The target is N(G),N(G)-dimethylarginine dimethylaminohydrolase from Chloroflexota, a member of an enzyme family that breaks down methylated arginines.

Target sequence: MTFSQALLRRPAATMVAGITTAALGLPDYQLALAQHHQYDLALQAAGLTTTVLEALPDFPDSVFVEDCAVLAGSLAVLTRPGAGSRRGEELAIRAALEGIFSQVLQIEAPATLDGGDICQIDDHFLLGVSARTDRAGAEALAALLTEKGFSSEPVDITSWSGILHLKSAINYLGDGMLLVDERLARHPAIARYECILVPQQEAYAANSLRVNDRVLVPAGFSLTQKKISQAGLRTVSLNMSEFQKLDGGLSCLSLRW

The binder is a 122-residue nanobody that starts as: EVQLVESGGGVVQPGGSLRLSCAASGFTFSSRNLYWYRQAAGIERELIASIKRDGITQYVDSVKGRFTISRDNSENTMYLQMNSLRAEDTGLYYCAAADYNDDDDGPIKFYWGQGTLVTVSS

Computed backbone of the complex, before any changes:
Amino acid sequence: MTFSQALLRRPAATMVAGITTAALGLPDYQLALAQHHQYDLALQAAGLTTTVLEALPDFPDSVFVEDCAVLAGSLAVLTRPGAGSRRGEELAIRAALEGIFSQVLQIEAPATLDGGDICQIDDHFLLGVSARTDRAGAEALAALLTEKGFSSEPVDITSWSGILHLKSAINYLGDGMLLVDERLARHPAIARYECILVPQQEAYAANSLRVNDRVLVPAGFSLTQKKISQAGLRTVSLNMSEFQKLDGGLSCLSLRW
Amino acid sequence: EVQLVESGGGVVQPGGSLRLSCAASGFTFSSRNLYWYRQAAGIERELIASIKRDGITQYVDSVKGRFTISRDNSENTMYLQMNSLRAEDTGLYYCAAADYNDDDDGPIKFYWGQGTLVTVSS
């Protein structure tokens, strides 16, 4: 659960054309840039060395780099995003990952996989099957993870109303503890872990991010932040309003290793 | 070939009004979301207003209540009515359209006009 490096990408001015189900208004680009910079500084304060790639104007969603790769030990797996407008983002990060990971593989067509559906719990991976990650994509990743000595299991989230990716609703806080949208606590793959339940009115905060000795939490979700603090974890709140408008959370903005 | 041509820029005093037009060709206009961006000197271009294909409009806070975006699908033209202009509204105004791939695959390419200059000076 210790990270030393992160890869980020600068938001594109075209981000307004990105995929969203949120009805929260038009993102303010200057504010998005400021929030992204504060996120970068928060990772650095947690001990990570960050690399920030240039914006990709032809990919409005490209700030959400988490969807583009799955990192497991010495392996990086380039994804094949489920949304057609995002296909090519994974290739735009290949060179950065090849300088770092000894093995860089990719999910092959016609399979689809978004990295936001992949939740790592120590040496075990939950693989969300969703509108963005199909069963073939989850199976292809599972095979690669098994070859590297990891275990995995699929979690079908296609019936989870209003939830795009697995990590929109579930994130690992370390020490066998999950931060979980309260609607999902009874799922067998989840119920075996200690859970901090995110109340439904604060569902966005289920995408909080453990980095080293602290948990980054979106600002404005005081019930969730308090529950995390009461579990003995240090919290840092960050303004995420402009990324929330695009269905993006804290884990979405970086790849970490 | 996609073309977007802005017009209607000029010099105006604070409190004045201008109407910008964006004439579009080379794509199915009625099926596209359209945008106005503004670029002040030394700043990256920023979104100020959008109009979806279904007519829904959105604005950044700095122009709400002063600017009105509209579209006329029969004339393949988008408009920006700018009222109560301020010195900080000075800049190069671009219209933009997002190009959609027929196969639902690959990048969304933004097409941009050349820009029309608006100067608000006392």

The site on the target combines helical residues, including Val16, Ala17, Tyr29, Gly84 and Ser85, with loop residues such as Arg10, Ala13, Thr14, Leu26, Asp58 to Pro60 and Arg87. Numbering is sequential along each chain and follows no antibody scheme. All structures and binding outcomes here come from a model's assessment of each predicted interface, and none is measured. Each step alters the template, meaning the best design so far.

Step 1. If a variant with R53K, Y100I and D105V were built, would it bind better than the starting design?

Prediction: Most likely, yes, and it becomes the template. In CDR3, Asp105 forms a salt bridge with target Arg87, whereas Val105 rests against that arginine, so the charge pair appears dispensable. Positions 53 in CDR2 and 100 in CDR3 have no stable target contact before or after. No single change can be given the credit.

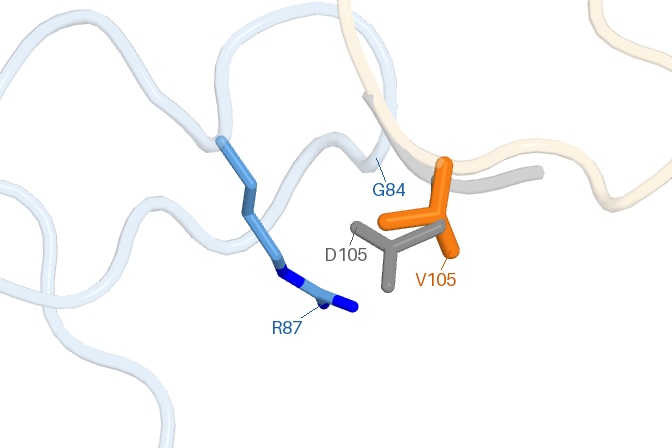
D105V is shown with target Gly84 and Arg87, the old side chain in gray, the new in orange and the target residues in blue. The close-ups each come from a single predicted structure, whose polar contacts are dashed; a bond that most other predictions lack is treated as absent in the text.

Step 2. Would dropping N33D from a test panel mean missing a better binder?

Prediction: No, modelled binding declines sharply, and the template stays. Asn33 in CDR1 has no lasting contact with the target, yet the aspartate variant cannot be placed reliably. The contacts do not explain this.

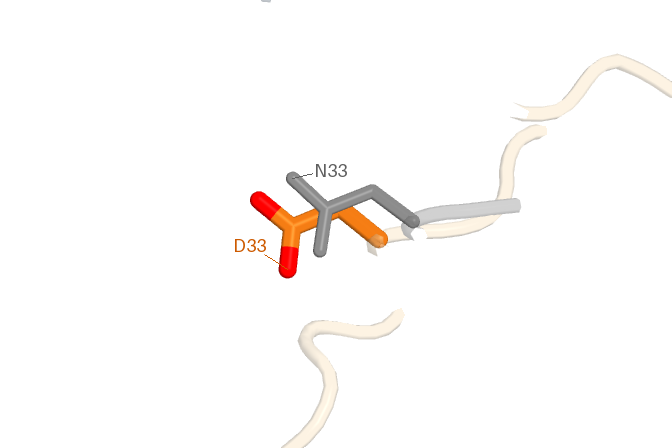
N33D is shown, with no target residue near enough to draw.

Step 3. Imagine a binder differing from the template only by R32Y and S50R. How would its affinity compare?

Prediction: Its expected affinity is higher, and both changes carry forward. Ser50 in CDR2 only grazes target Leu26, while the longer Arg50 lies against target Val16 and donates a hydrogen bond to its backbone. That is a plausible source of the gain, although CDR1 position 32, which holds no steady contact either way, may contribute.

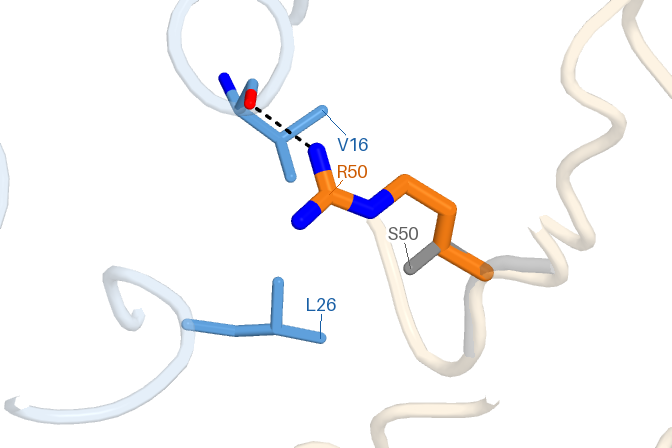
S50R is shown with target Val16 and Leu26.

Step 4. Should R50H be considered a gain-of-binding change?

Prediction: No, it loses binding in the model, so Arg50 stays. His50 touches target Leu26 but gives up both the hydrogen bond and the packing at Val16. Histidine, like serine, probably lacks the reach to engage that backbone.

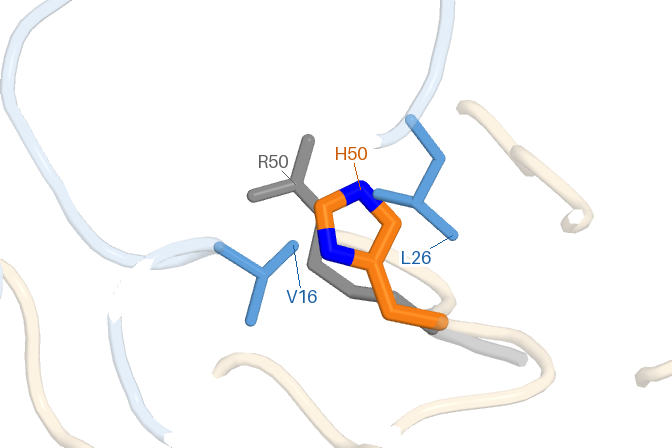
R50H is shown with target Val16 and Leu26.

Step 5. Would a variant built with Y35R, I108G and K109F beat the template?

Prediction: Probably not; it falls short and is set aside. In the template, CDR1 Tyr35 rests on target Val16. In CDR3, Ile108 shares a backbone hydrogen bond with target Asp58 and packs against Pro60 and Ser85, while binder Lys109 skims Asp58.

The variant docks differently. Arg35 bonds to the backbone of target Asp175, touches Met177 and forms a salt bridge with Glu194. Binder Phe109 meets target Ile196, Lys227 and Gln230, and binder Gly108 has no stable partner. Removing two nonpolar anchors may release the original pose, and the new contacts apparently do not compensate.

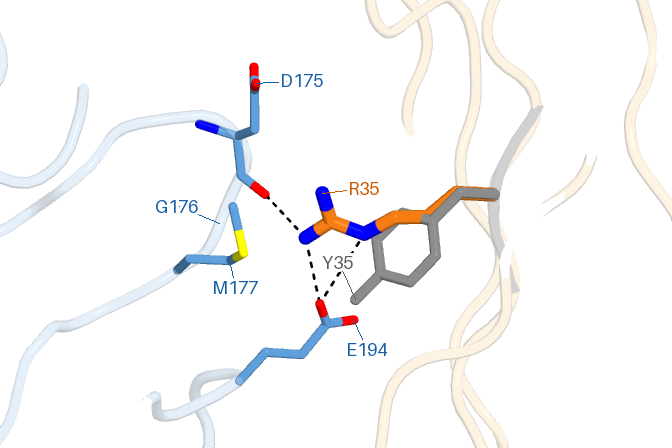
Y35R is shown with target Asp175, Gly176, Met177 and Glu194, the old binder overlaid on the new pose.

Step 6. Suppose P107V is left off the panel. Is a better binder missed?

Prediction: No, computed binding is far weaker, and proline is retained. Pro107 in CDR3 sits against target Asp58 and Phe59, whereas valine leaves the binder without a dependable pose. Both are small and nonpolar, so the ring's shape and its restraint on the backbone probably matter.

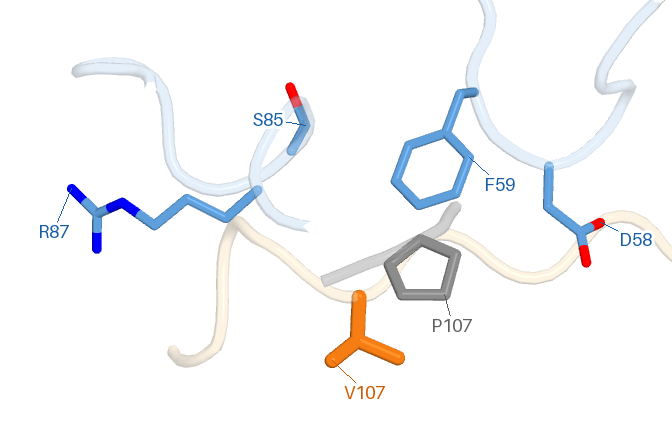
P107V is overlaid on the earlier pose, with target Asp58, Phe59, Ser85 and Arg87.

Step 7. With I100N as the only difference, how would affinity compare with the template's?

Prediction: It is expected to be much lower, so Ile100 remains. This CDR3 residue only brushes target Ala17, yet with asparagine the model finds no convincing complex. So light a contact hardly explains the loss; a hydrophobic side chain here may support the loop itself.

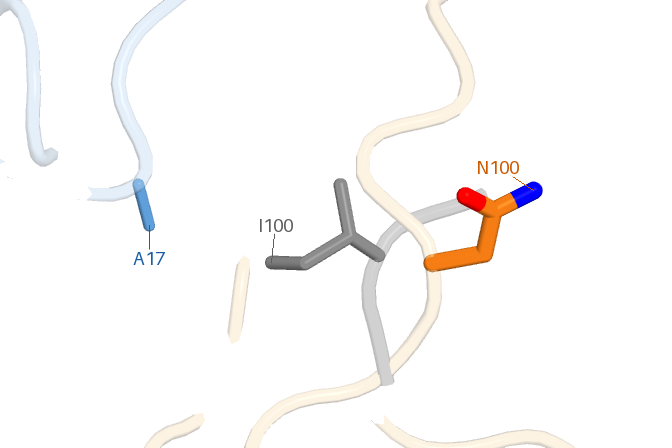
I100N is shown with target Ala17.

Step 8. Do Q58L and F110S together make a gain-of-binding variant?

Prediction: No, the predicted loss is large, and neither is kept. Binder Gln58 in CDR2 leans on target Leu26, and Phe110 in CDR3 covers target Thr14 and Ala17. The variant has no reliable placement. Serine cannot replace an aromatic ring's broad surface, which may be the cause, though Q58L could share the blame.

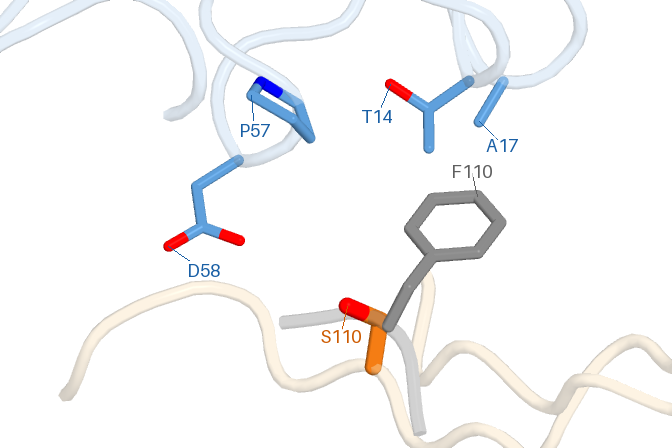
F110S is overlaid on the earlier pose, with target Thr14, Ala17, Pro57 and Asp58.

Step 9. Assuming Q58V, G106R and P107L were combined, would the result outbind the template?

Prediction: Probably not; it falls far short, and the template stands. No trustworthy pose remains to preserve the packing of Gln58 on target Leu26, that of Pro107 on target Asp58 and Phe59, or the backbone hydrogen bond from CDR3 Gly106 to target Gly84. Losing proline might suffice, given step 6.

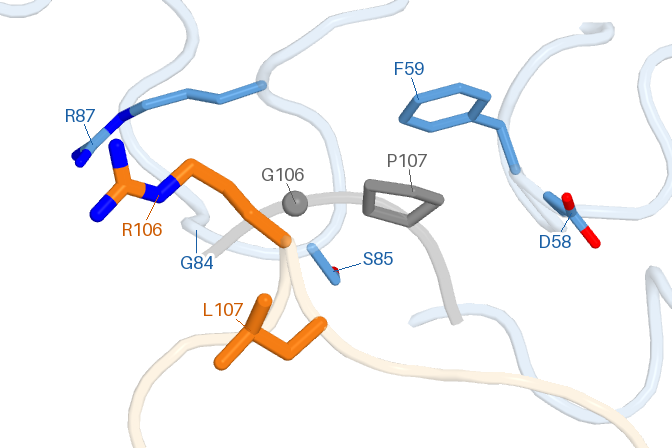
P107L and G106R are overlaid on the earlier pose, with target Asp58, Phe59, Gly84, Ser85 and Arg87.

Step 10. Would omitting the variant with G106L and P107Y mean overlooking a better binder?

Prediction: No, modelled binding drops steeply, and the pair is discarded. Bulky residues replace the compact glycine and proline that meet target Gly84, Asp58 and Phe59, and the docking becomes uncertain. This stretch seems to depend more on backbone shape than on added hydrophobic surface.

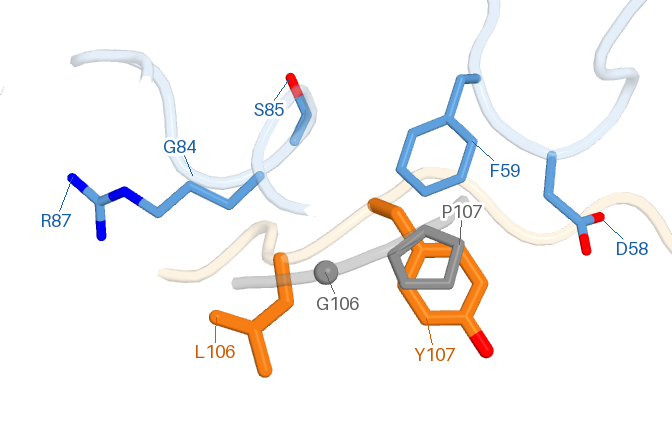
P107Y and G106L are shown with target Asp58, Phe59, Gly84, Ser85 and Arg87.

Step 11. Picture the template with T57A alone. How would its affinity compare?

Prediction: Computed affinity is higher, and Ala57 joins the template. The change removes a hydroxyl group and a branch from a CDR2 side chain. Neither residue contacts the target consistently, so the contacts leave the gain unexplained.

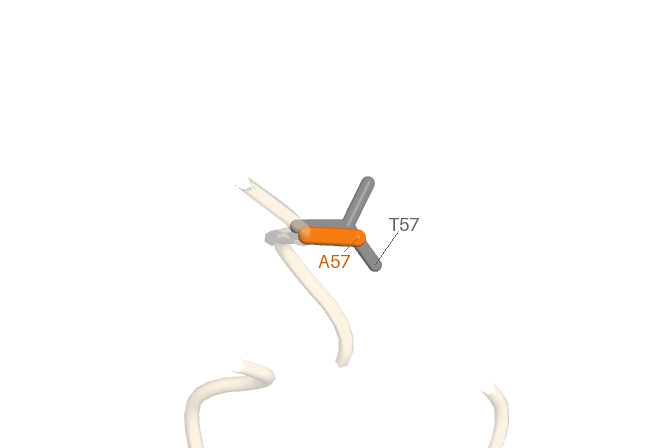
T57A is shown, with no target residue close enough to draw.

Step 12. Does N101H count as a gain-of-binding change?

Prediction: No, it is predicted to lose binding, and Asn101 stays. Neither residue at this CDR3 position engages the target steadily, but binder Val105 loses its packing against target Arg87. The larger ring may shift the loop.

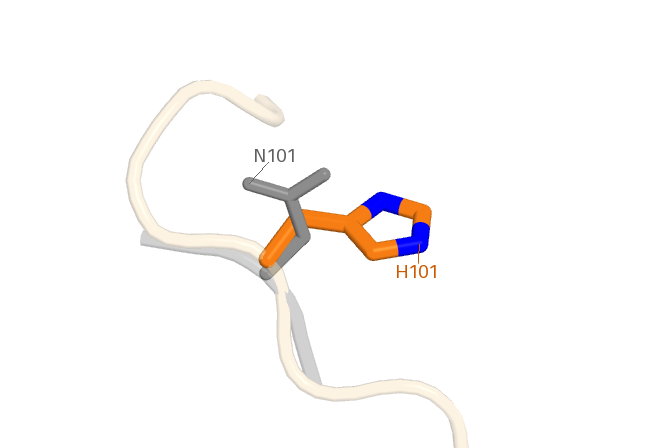
N101H is shown, with no target residue within drawing range.

Step 13. If D99F and D104W were built in, would the variant beat the template?

Prediction: Most likely, yes, and both CDR3 changes are adopted. Asp104 makes only glancing contact with target Gly84 and Ser85, while Trp104 forms a backbone-to-backbone hydrogen bond with Ser85. Position 99 has no stable contact in either form. Because the new bond does not use the indole ring, the gain may reflect a better-seated loop, and either change could be responsible.

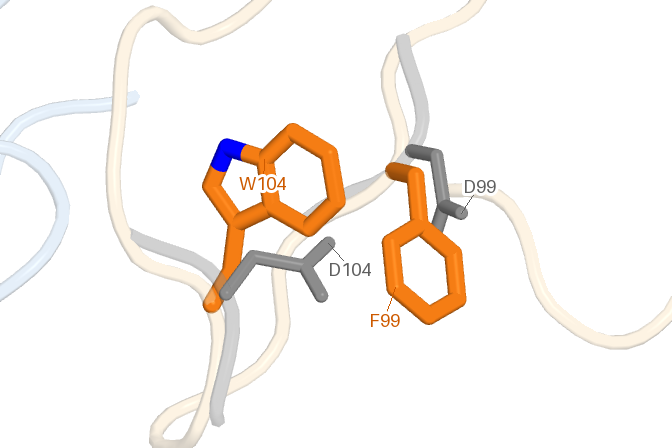
D104W and D99F are shown, with no target residue near enough to draw.

Step 14. If the panel skips the combination of R50S, G106S and I108V, does it miss a better binder?

Prediction: No, expected binding is far poorer, and the template is unchanged. Ser50 loses the hold on target Val16 and scarcely reaches Leu26. Binder Ser106 loses the backbone bond to target Gly84, and binder Val108 keeps only its packing on target Pro60.

Framework Glu44 also stops packing on target Tyr29, as does Val105 on target Gly84. In exchange, binder Ile100 and Trp104 settle against target Ala17, the tryptophan also meets target Gly18, and framework Glu46 escapes the like charge of target Asp28. These gains apparently cannot offset the lost hydrogen bonds and packing.

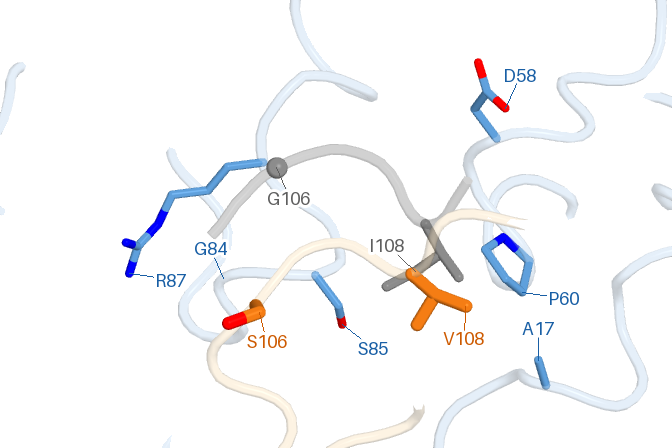
I108V and G106S are shown with target Ala17, Asp58, Pro60, Gly84, Ser85 and Arg87.

Step 15. Imagine the template carrying G106A and K109R. How would affinity compare?

Prediction: Modelled affinity is lower, so neither change carries forward. Ala106 merely grazes target Gly84 and Ser85, without glycine's backbone bond, and Arg109 loses lysine's faint touch on target Asp58. Binder Val105 and Pro107 lose their packing, although Trp104 gains contact with target Ile19 and a backbone bond to Gly84. Even a methyl group at 106 may displace the loop, but K109R is not excluded.

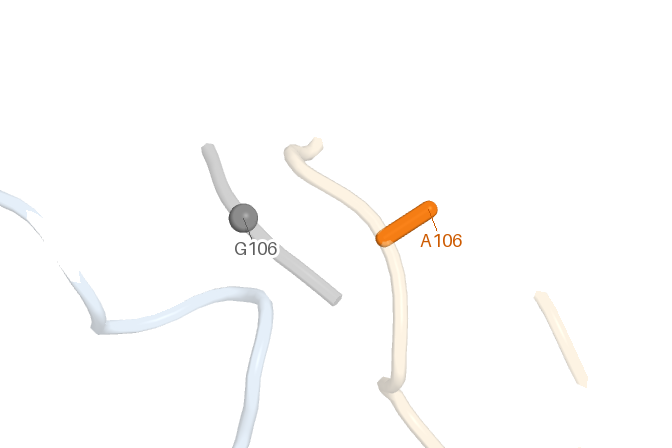
G106A is shown with the old binder overlaid on the new pose and no target residue close enough to draw.

Step 16. Should Y35D, G106A and F110W together be considered a gain-of-binding variant?

Prediction: No, computed binding falls greatly, and the template stays. The changes affect Tyr35 on target Val16, Gly106 on target Gly84 and Phe110 on target Thr14 and Ala17, and no credible pose results. A charge beside nonpolar valine, a disturbed loop or an oversized ring could each contribute.

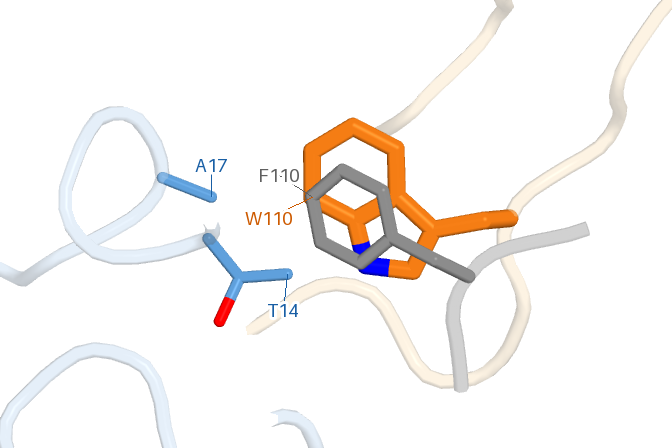
F110W is shown with target Thr14 and Ala17.

The best design is the one from step 13, carrying R32Y, S50R, R53K, T57A, D99F, Y100I, D104W and D105V. It is predicted to bind far better than the start, with a confidently modelled interface.

Final sequence: EVQLVESGGGVVQPGGSLRLSCAASGFTFSSYNLYWYRQAAGIERELIARIKKDGIAQYVDSVKGRFTISRDNSENTMYLQMNSLRAEDTGLYYCAAAFINDDWVGPIKFYWGQGTLVTVSS

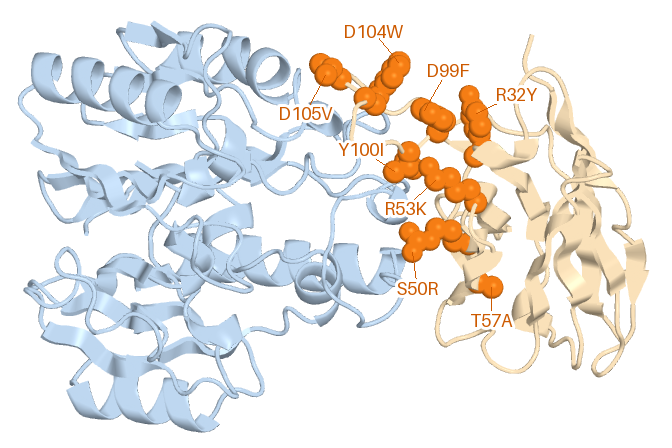
The final complex is shown with the target in pale blue, the binder in pale orange and side chains that differ from the start as orange spheres.

The predictions favor a binder that covers target Val16 and Leu26 with Tyr35, Leu47, Arg50 and Gln58. Position 50 does best with a long hydrogen-bond donor that reaches the Val16 backbone. In the framework, Tyr37 bonds to the backbone of target Ala13, and Glu44 pairs with target Arg10 and Tyr29, though neither binder position is varied here.

In CDR3, they favor backbone hydrogen bonds from Trp104, Gly106 and Ile108 to target Ser85, Gly84 and Asp58, respectively, with nonpolar packing from binder Val105, Pro107, Ile108 and Phe110. Single changes support keeping Arg50, Ile100 and Pro107. Every variant lacking Gly106 also fares worse, although each carries other changes. The predictions argue against adding bulk at 106 and 107, shrinking 108 or 110, placing a charge at 35, or assuming that residues without steady contacts, such as Asn33 and Asn101, are free to change.